# Shaping a minibinder against Cmr5

A histidine at the end of a helix is the landmark of this site on Cmr5, a bacterial CRISPR type III-B/RAMP module-associated protein. Three aromatic side chains and a serine from a 66-residue minibinder gather around it.

Target sequence: MHNLDRLAAQYAQAIVQSGDQQIETTVTKALGVLQEHGVYACFLYLLAKEKDNGKKVVVPAMLDLLDKLDFGWSKPHNDQPATILQHISDTVTADLERLLLAKEILEQMLIYARYGAKAQSKE

Starting binder sequence: DDAEFELLMDAFKFYFDAFEDNGGDDAAALAALPPEYKDAMRRQADFIRKYFSRPFTEAFDREVMQ

Predicted structure:
């Protein structure tokens, strides 16, 4: 059995290490969208509003973490926003219980990344 | 279709900025949308109602579909 909390922390570290100076802001806004609007909306926000921090840092970490849930979702076949969003709608809507777990673990990852980014930006 | 996707993405970019600017008020942010962005969201109404949270979709129905 995988420790999902530890995986969330590991991917959060990757986000902080790979993101640029604005990564704290990106993660904070993504967390707000996740909490208020849901998982699909969070992906939409990151792909629509954020540049490399969204598309190349946070979204890949989210997809990797979701893949680790072992629901057989795999990952999208390319990194185009439309492909990623279709993948999320095809996987996330399959089961309400899985959707709620996905939201919880992604939320935990983003919370860890926000704290990690705050600590790093203080220097 | 690519143009429609990009227009919808621009509509949501505007919405998310307005949501932040209005202190997290979904209805105020949706009401602030320019007409072309509201139209883009209307064309995707079934999709929005399926995948977004209930508080947002209720505000969306009131401010955009009304």
């Amino acid at each position: 059995m995988h420790n999902l909390d530890r995986l969330a922390a590991q991917y959060a570290q990757a986000i902080v290490q790979s993101g640029d100076q604005q990564i704290e802001t990106t993660v904070t806004k993504a967390l707000g969208v996740l909490q208020e609007h849901g998982v699909y909306a969070c992906f939409l926000y990151l792909l629509a509003k954020e540049k490399d921090n969204g598309k190349k840092v946070v979204v890949p970490a989210m997809l990797d973490l979701l893949d680790k849930l072992d629901f057989g979702w795999s990952k999208p076949h390319n990194d185009q926003p439309a492909t990623i969003l279709q993948h999320i709608s095809d996987t996330v809507t399959a089961d309400l219980e899985r959707l709620l777990l996905a939201k919880e673990i992604l939320e935990q990852m983003l919370i860890y990344a926000r704290y990690g980014a705050k600590a790093q930006s203080k220097e | 279709d690519d143009a429609e996707f990009e227009l919808l993405m621009d509509a949501f970019k505007f919405y998310f900025d307005a949501f932040e600017d209005n202190g997290g008020d979904d209805a105020a942010a949706l009401a602030a949308l320019p007409p072309e962005y509201k139209d883009a969201m209307r064309r995707q109404a079934d999709f929005i109602r399926k995948y977004f949270s209930r508080p947002f979709t209720e505000a969306f129905d009131r401010e955009v579909m009304q």

That histidine is the target's H37, and the site also includes acidic E36, the lysines K29 and K49, and a largely nonpolar stretch around Y40, L44 and Y45. Every structure and effect described here comes from a computer prediction rather than a measurement.

## Trial 1: Y51->N

Consider Y51->N in the binder's third helix. Does it raise, lower, or preserve predicted binding?

Prediction: Lowers it sharply. Y51 rests against the target's Y40, S89 and T93, whereas the asparagine variant cannot be placed on the target with confidence. A short, polar side chain probably cannot cover the surface that the ring does. The starting design remains the current lead.

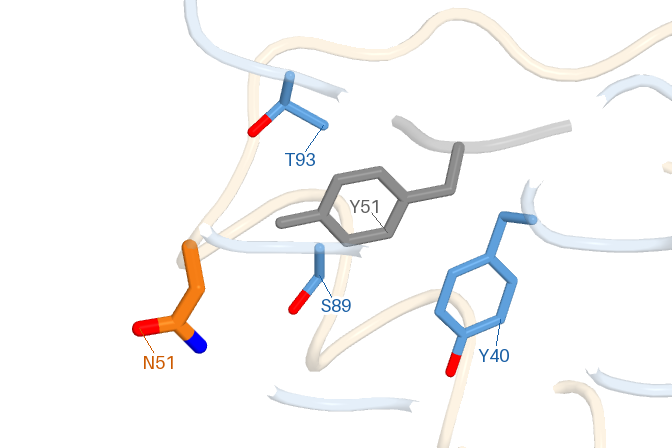
Y51->N, overlaid on the earlier design's pose, with the old side chain gray, the new one orange, and target Y40, S89 and T93 blue. These views use one predicted model apiece and draw its polar contacts as dashes; the text follows the consensus of the predictions, so the two can differ.

## Trial 2: F12->I

How does predicted affinity change with F12->I in the binder's first helix?

Prediction: It falls. F12 lies against the target's L44, and with isoleucine no reliable bound arrangement emerges. Both side chains are hydrophobic, so the reach and flat shape of the ring seem to matter. F12 stays.

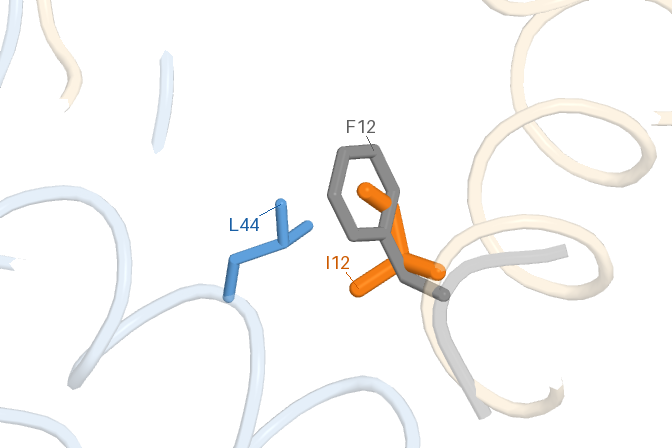
F12->I beside target L44.

## Trial 3: L8->Y

True or false: L8->Y, in the binder's first helix, would be expected to outperform the current lead in binding.

Prediction: True, it is expected to bind better. L8 has no consistent contact with the target, but tyrosine forms a hydrogen bond with the target's Y40. The binder's F16 also gains contact with target L44. The longer side chain appears to bring an idle position into the interface, and this variant becomes the current lead.

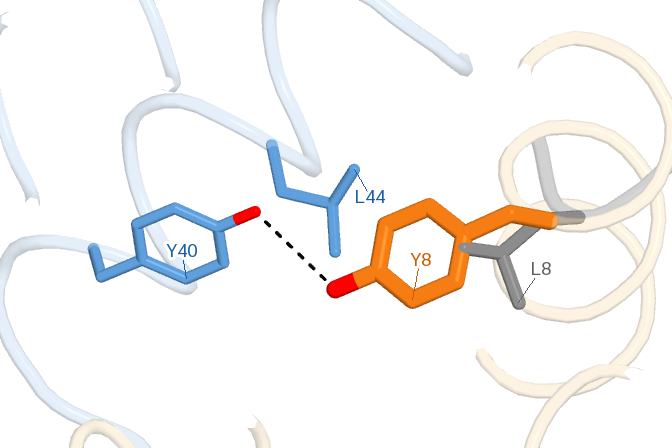
L8->Y with target Y40 and L44.

## Trial 4: D26->M

Could D26->M, in the second helix, cost the binder some of its modelled grip?

Prediction: No, the modelled grip tightens greatly. D26 hydrogen-bonds to the target's H37 but holds a negative charge near the target's E36. Methionine settles against both, and binder Y8 gains contact with target L44. Relief of repulsion and added packing probably outweigh the lost hydrogen bond. M26 joins Y8 in the current lead.

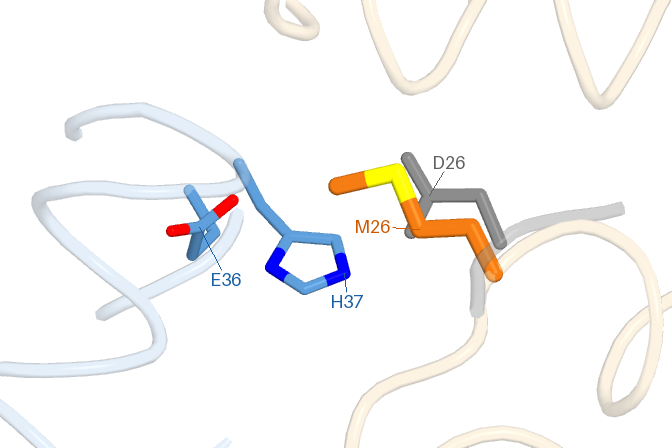
D26->M beside target E36 and H37.

## Trial 5: F52->H

Is computed binding tighter or looser after F52->H, in the loop following the binder's third helix?

Prediction: Much looser. F52 touches the target's Y40, A41 and L44, while histidine keeps only Y40. A more polar ring is likely a poor match for this hydrophobic patch. The mutation is dropped.

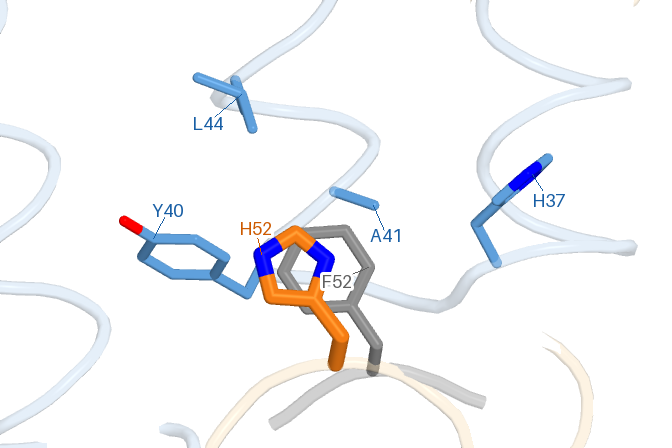
F52->H among target H37, Y40, A41 and L44.

## Trial 6: F12->Y

Consider F12->Y in the binder's first helix. Does it raise, lower, or preserve expected binding?

Prediction: Lowers it. Tyrosine meets the target's L44 just as phenylalanine does, but binder Y8 loses its own contact with L44. The added hydroxyl may crowd its neighbours or be costly to bury. Together with the isoleucine result, this suggests a preference for a plain ring, and F12 is retained.

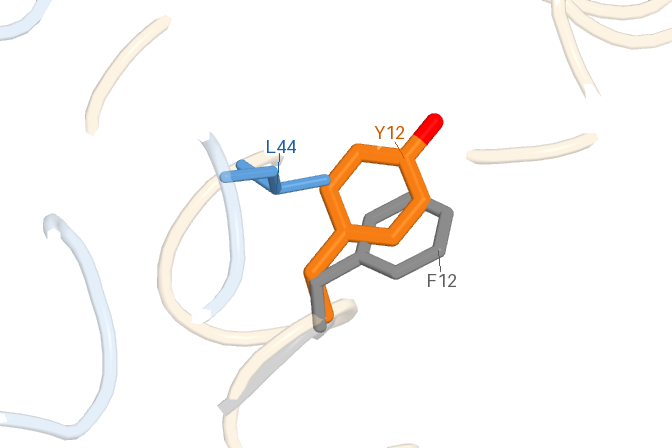
F12->Y next to target L44.

## Trial 7: D17->R

What change in predicted affinity results from D17->R in the binder's first helix?

Prediction: Predicted affinity holds steady. D17 forms a salt bridge with the target's K49, which arginine only grazes. Binder K13 and F16 also lose contact with K49, while F16 gains target H37. The salt bridge apparently contributes little, or the new contact offsets its loss. The current lead keeps D17.

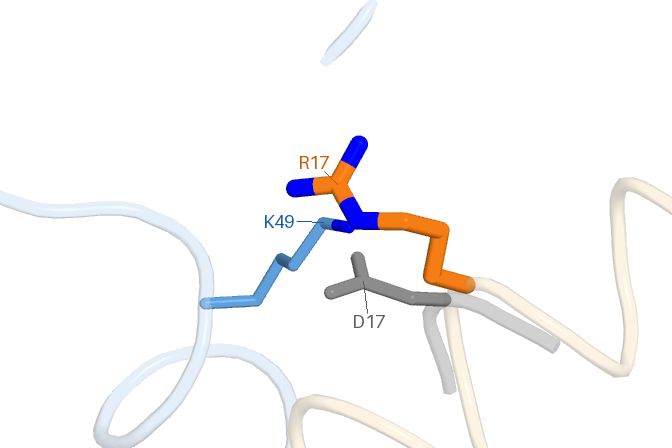
D17->R near target K49.

## Trial 8: F16->H

True or false: the binder with F16->H in its first helix would beat the current lead in predicted binding.

Prediction: False, it would fall far short. F16 lies against the target's V33, Y45 and K49. Histidine retains V33 and Y45 but loses K49, and binder D17 stops packing against that lysine too. The likely cost is a polar ring placed against nonpolar surface. F16 stays.

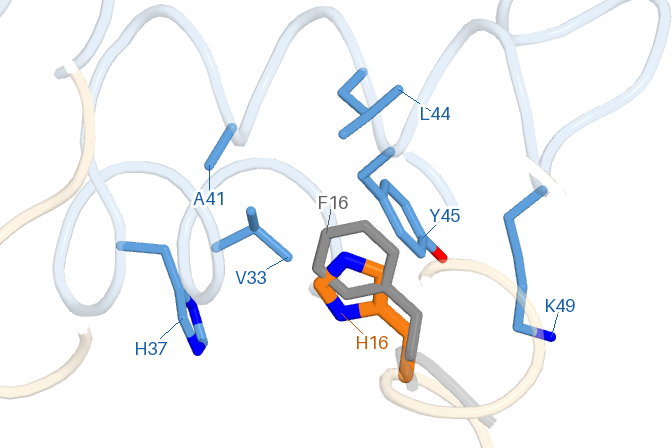
F16->H among target V33, H37, A41, L44, Y45 and K49.

## Trial 9: K13->E

Could K13->E, in the first helix, cost the binder some of its predicted grip?

Prediction: No, the predicted grip stays about as before. Both lysine and glutamate lean on the target's K49. Reversing the charge might seem attractive, but no salt bridge appears, suggesting that charge matters little here. The mutation is not carried forward.

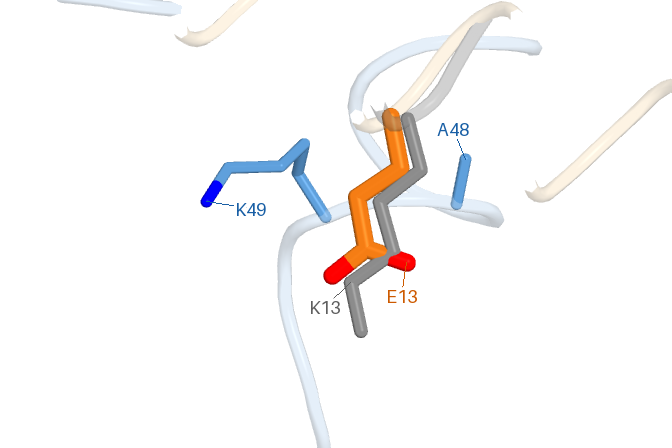
K13->E with target A48 and K49.

## Trial 10: F52->I

Tighter or looser modelled binding after F52->I in the binder's loop?

Prediction: Neither, really. Isoleucine keeps the target's Y40 and exchanges A41 and L44 for H37, while binder Y8 loses contact with target L44. Histidine at this position also gives up A41 and L44 yet fares far worse, so hydrophobic character probably counts for more than those particular contacts. F52 remains.

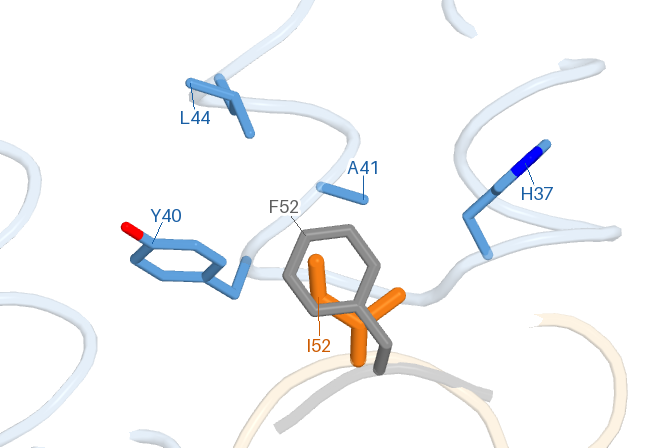
F52->I among target H37, Y40, A41 and L44.

## Trial 11: Y8->W

Consider Y8->W in the binder's first helix. Does it raise, lower, or preserve computed binding?

Prediction: Raises it. Tryptophan keeps the contact with target L44 but gives up the hydrogen bond to target Y40, and binder Y51 also loses touch with Y40. The contacts alone do not explain the gain, though the broader ring may bury more nonpolar surface. The current lead now carries W8 and M26.

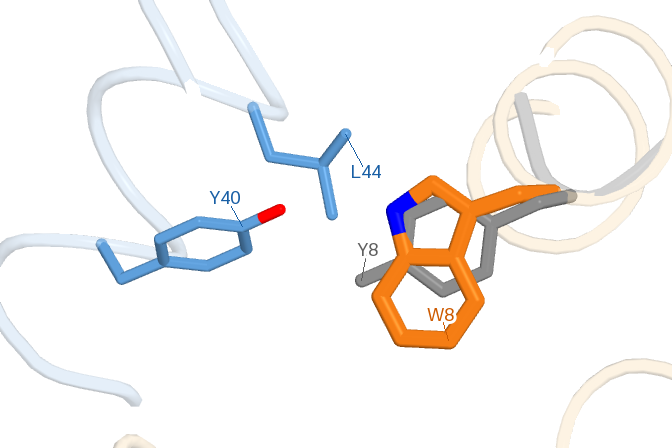
Y8->W with target Y40 and L44.

## Trial 12: E20->D

How does predicted affinity respond to E20->D in the binder's first helix?

Prediction: It is essentially unchanged. Aspartate is one carbon shorter than glutamate but still forms the salt bridge with the target's K29. The flexible lysine can presumably accommodate either length. The current lead keeps E20.

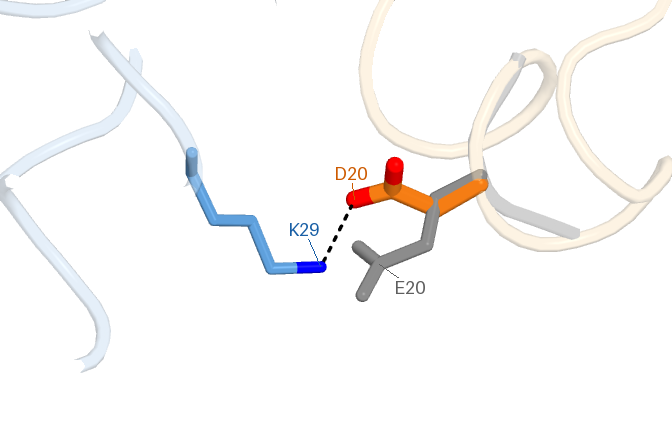
E20->D near target K29.

## Trial 13: Y51->F

True or false: Y51->F, in the binder's third helix, would outperform the current lead in modelled binding.

Prediction: False, the two would roughly tie. Phenylalanine loses the hydrogen bond to the backbone of target S89 but still rests on S89 and T93, and binder E20 gains packing against target K29. Set beside the asparagine result, this points to the ring, more than the hydroxyl, as the useful part. Y51 stays.

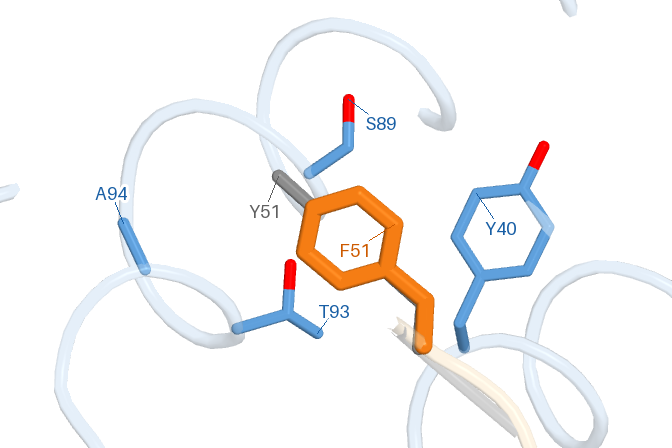
Y51->F with target Y40, S89, T93 and A94.

## Trial 14: F16->I

Could F16->I, in the first helix, cost the binder some of its expected grip?

Prediction: Yes, the expected grip loosens greatly. In the current lead, F16 spans the target's V33, L44 and Y45, whereas isoleucine reaches only Y45. Nearby packing shifts: binder M9 and D17 lose it with target L47 and K49, while binder F12 and K13 gain it with target Y45 and A48, respectively. Since histidine also fares badly, the position seems to need a ring that is both large and nonpolar. F16 is retained.

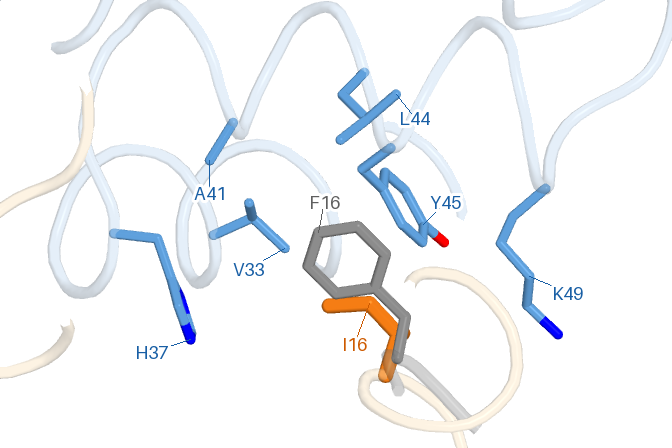
F16->I among target V33, H37, A41, L44, Y45 and K49.

## Trial 15: F5->V

Tighter or looser predicted binding after F5->V, early in the binder's first helix?

Prediction: Looser. F5 covers the target's P81, A82 and L85, but valine touches only A82, and binder M9 loses contact with target L44. Valine is probably too short to span this patch. The mutation is set aside.

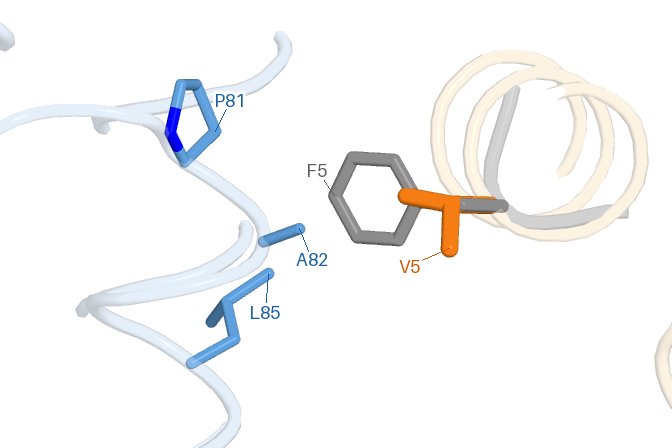
F5->V beside target P81, A82 and L85.

## Trial 16: M26->R

Consider M26->R in the binder's second helix. Does it raise, lower, or preserve predicted binding?

Prediction: Lowers it by a wide margin. Arginine forms a salt bridge with the target's E36 and a hydrogen bond to its backbone, and binder F19 gains contact with E36. However, methionine's packing against target E36 and H37 disappears. With aspartate and arginine both far behind methionine, nonpolar contact seems worth more here than either charge. M26 stays.

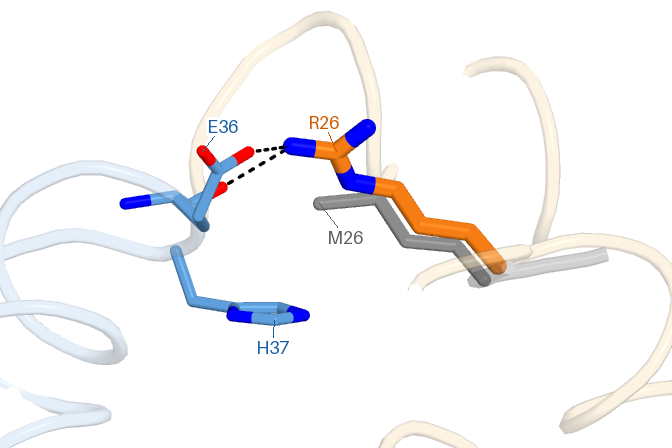
M26->R beside target E36 and H37.

## The final design

The best design overall carries L8->W, reached by way of tyrosine, and D26->M. It is predicted to bind far better than the starting design, and its interface is modelled with confidence.

Final binder sequence: DDAEFELWMDAFKFYFDAFEDNGGDMAAALAALPPEYKDAMRRQADFIRKYFSRPFTEAFDREVMQ

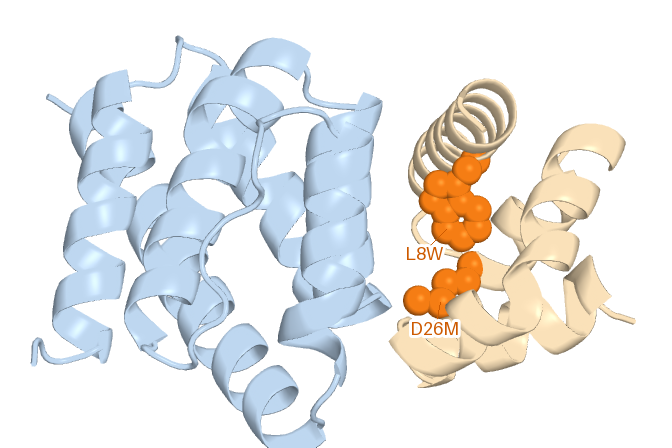
The whole final complex, with the target pale blue, the binder pale orange, and the changed side chains W8 and M26 as orange spheres.

## What Cmr5 wants from a binder

The predictions favor large aromatic side chains along the binder's first helix: F5 over target P81, A82 and L85, W8 and F12 against target L44, and F16 across target V33, L44 and Y45. Elsewhere on the binder, they favor uncharged methionine at 26 against target E36 and H37, tyrosine or phenylalanine at 51, and a hydrophobic side chain such as phenylalanine or isoleucine at 52. Binder Y15, F19, S53 and F56 also surround target H37, but no trial tests them.

The predictions tolerate charge reversal at binder positions 13 and 17 and a shorter acid at 20. They argue against either charge at 26, smaller polar side chains at 16, 51 or 52, smaller branched ones at 5, 12 or 16, and an added hydroxyl at 12.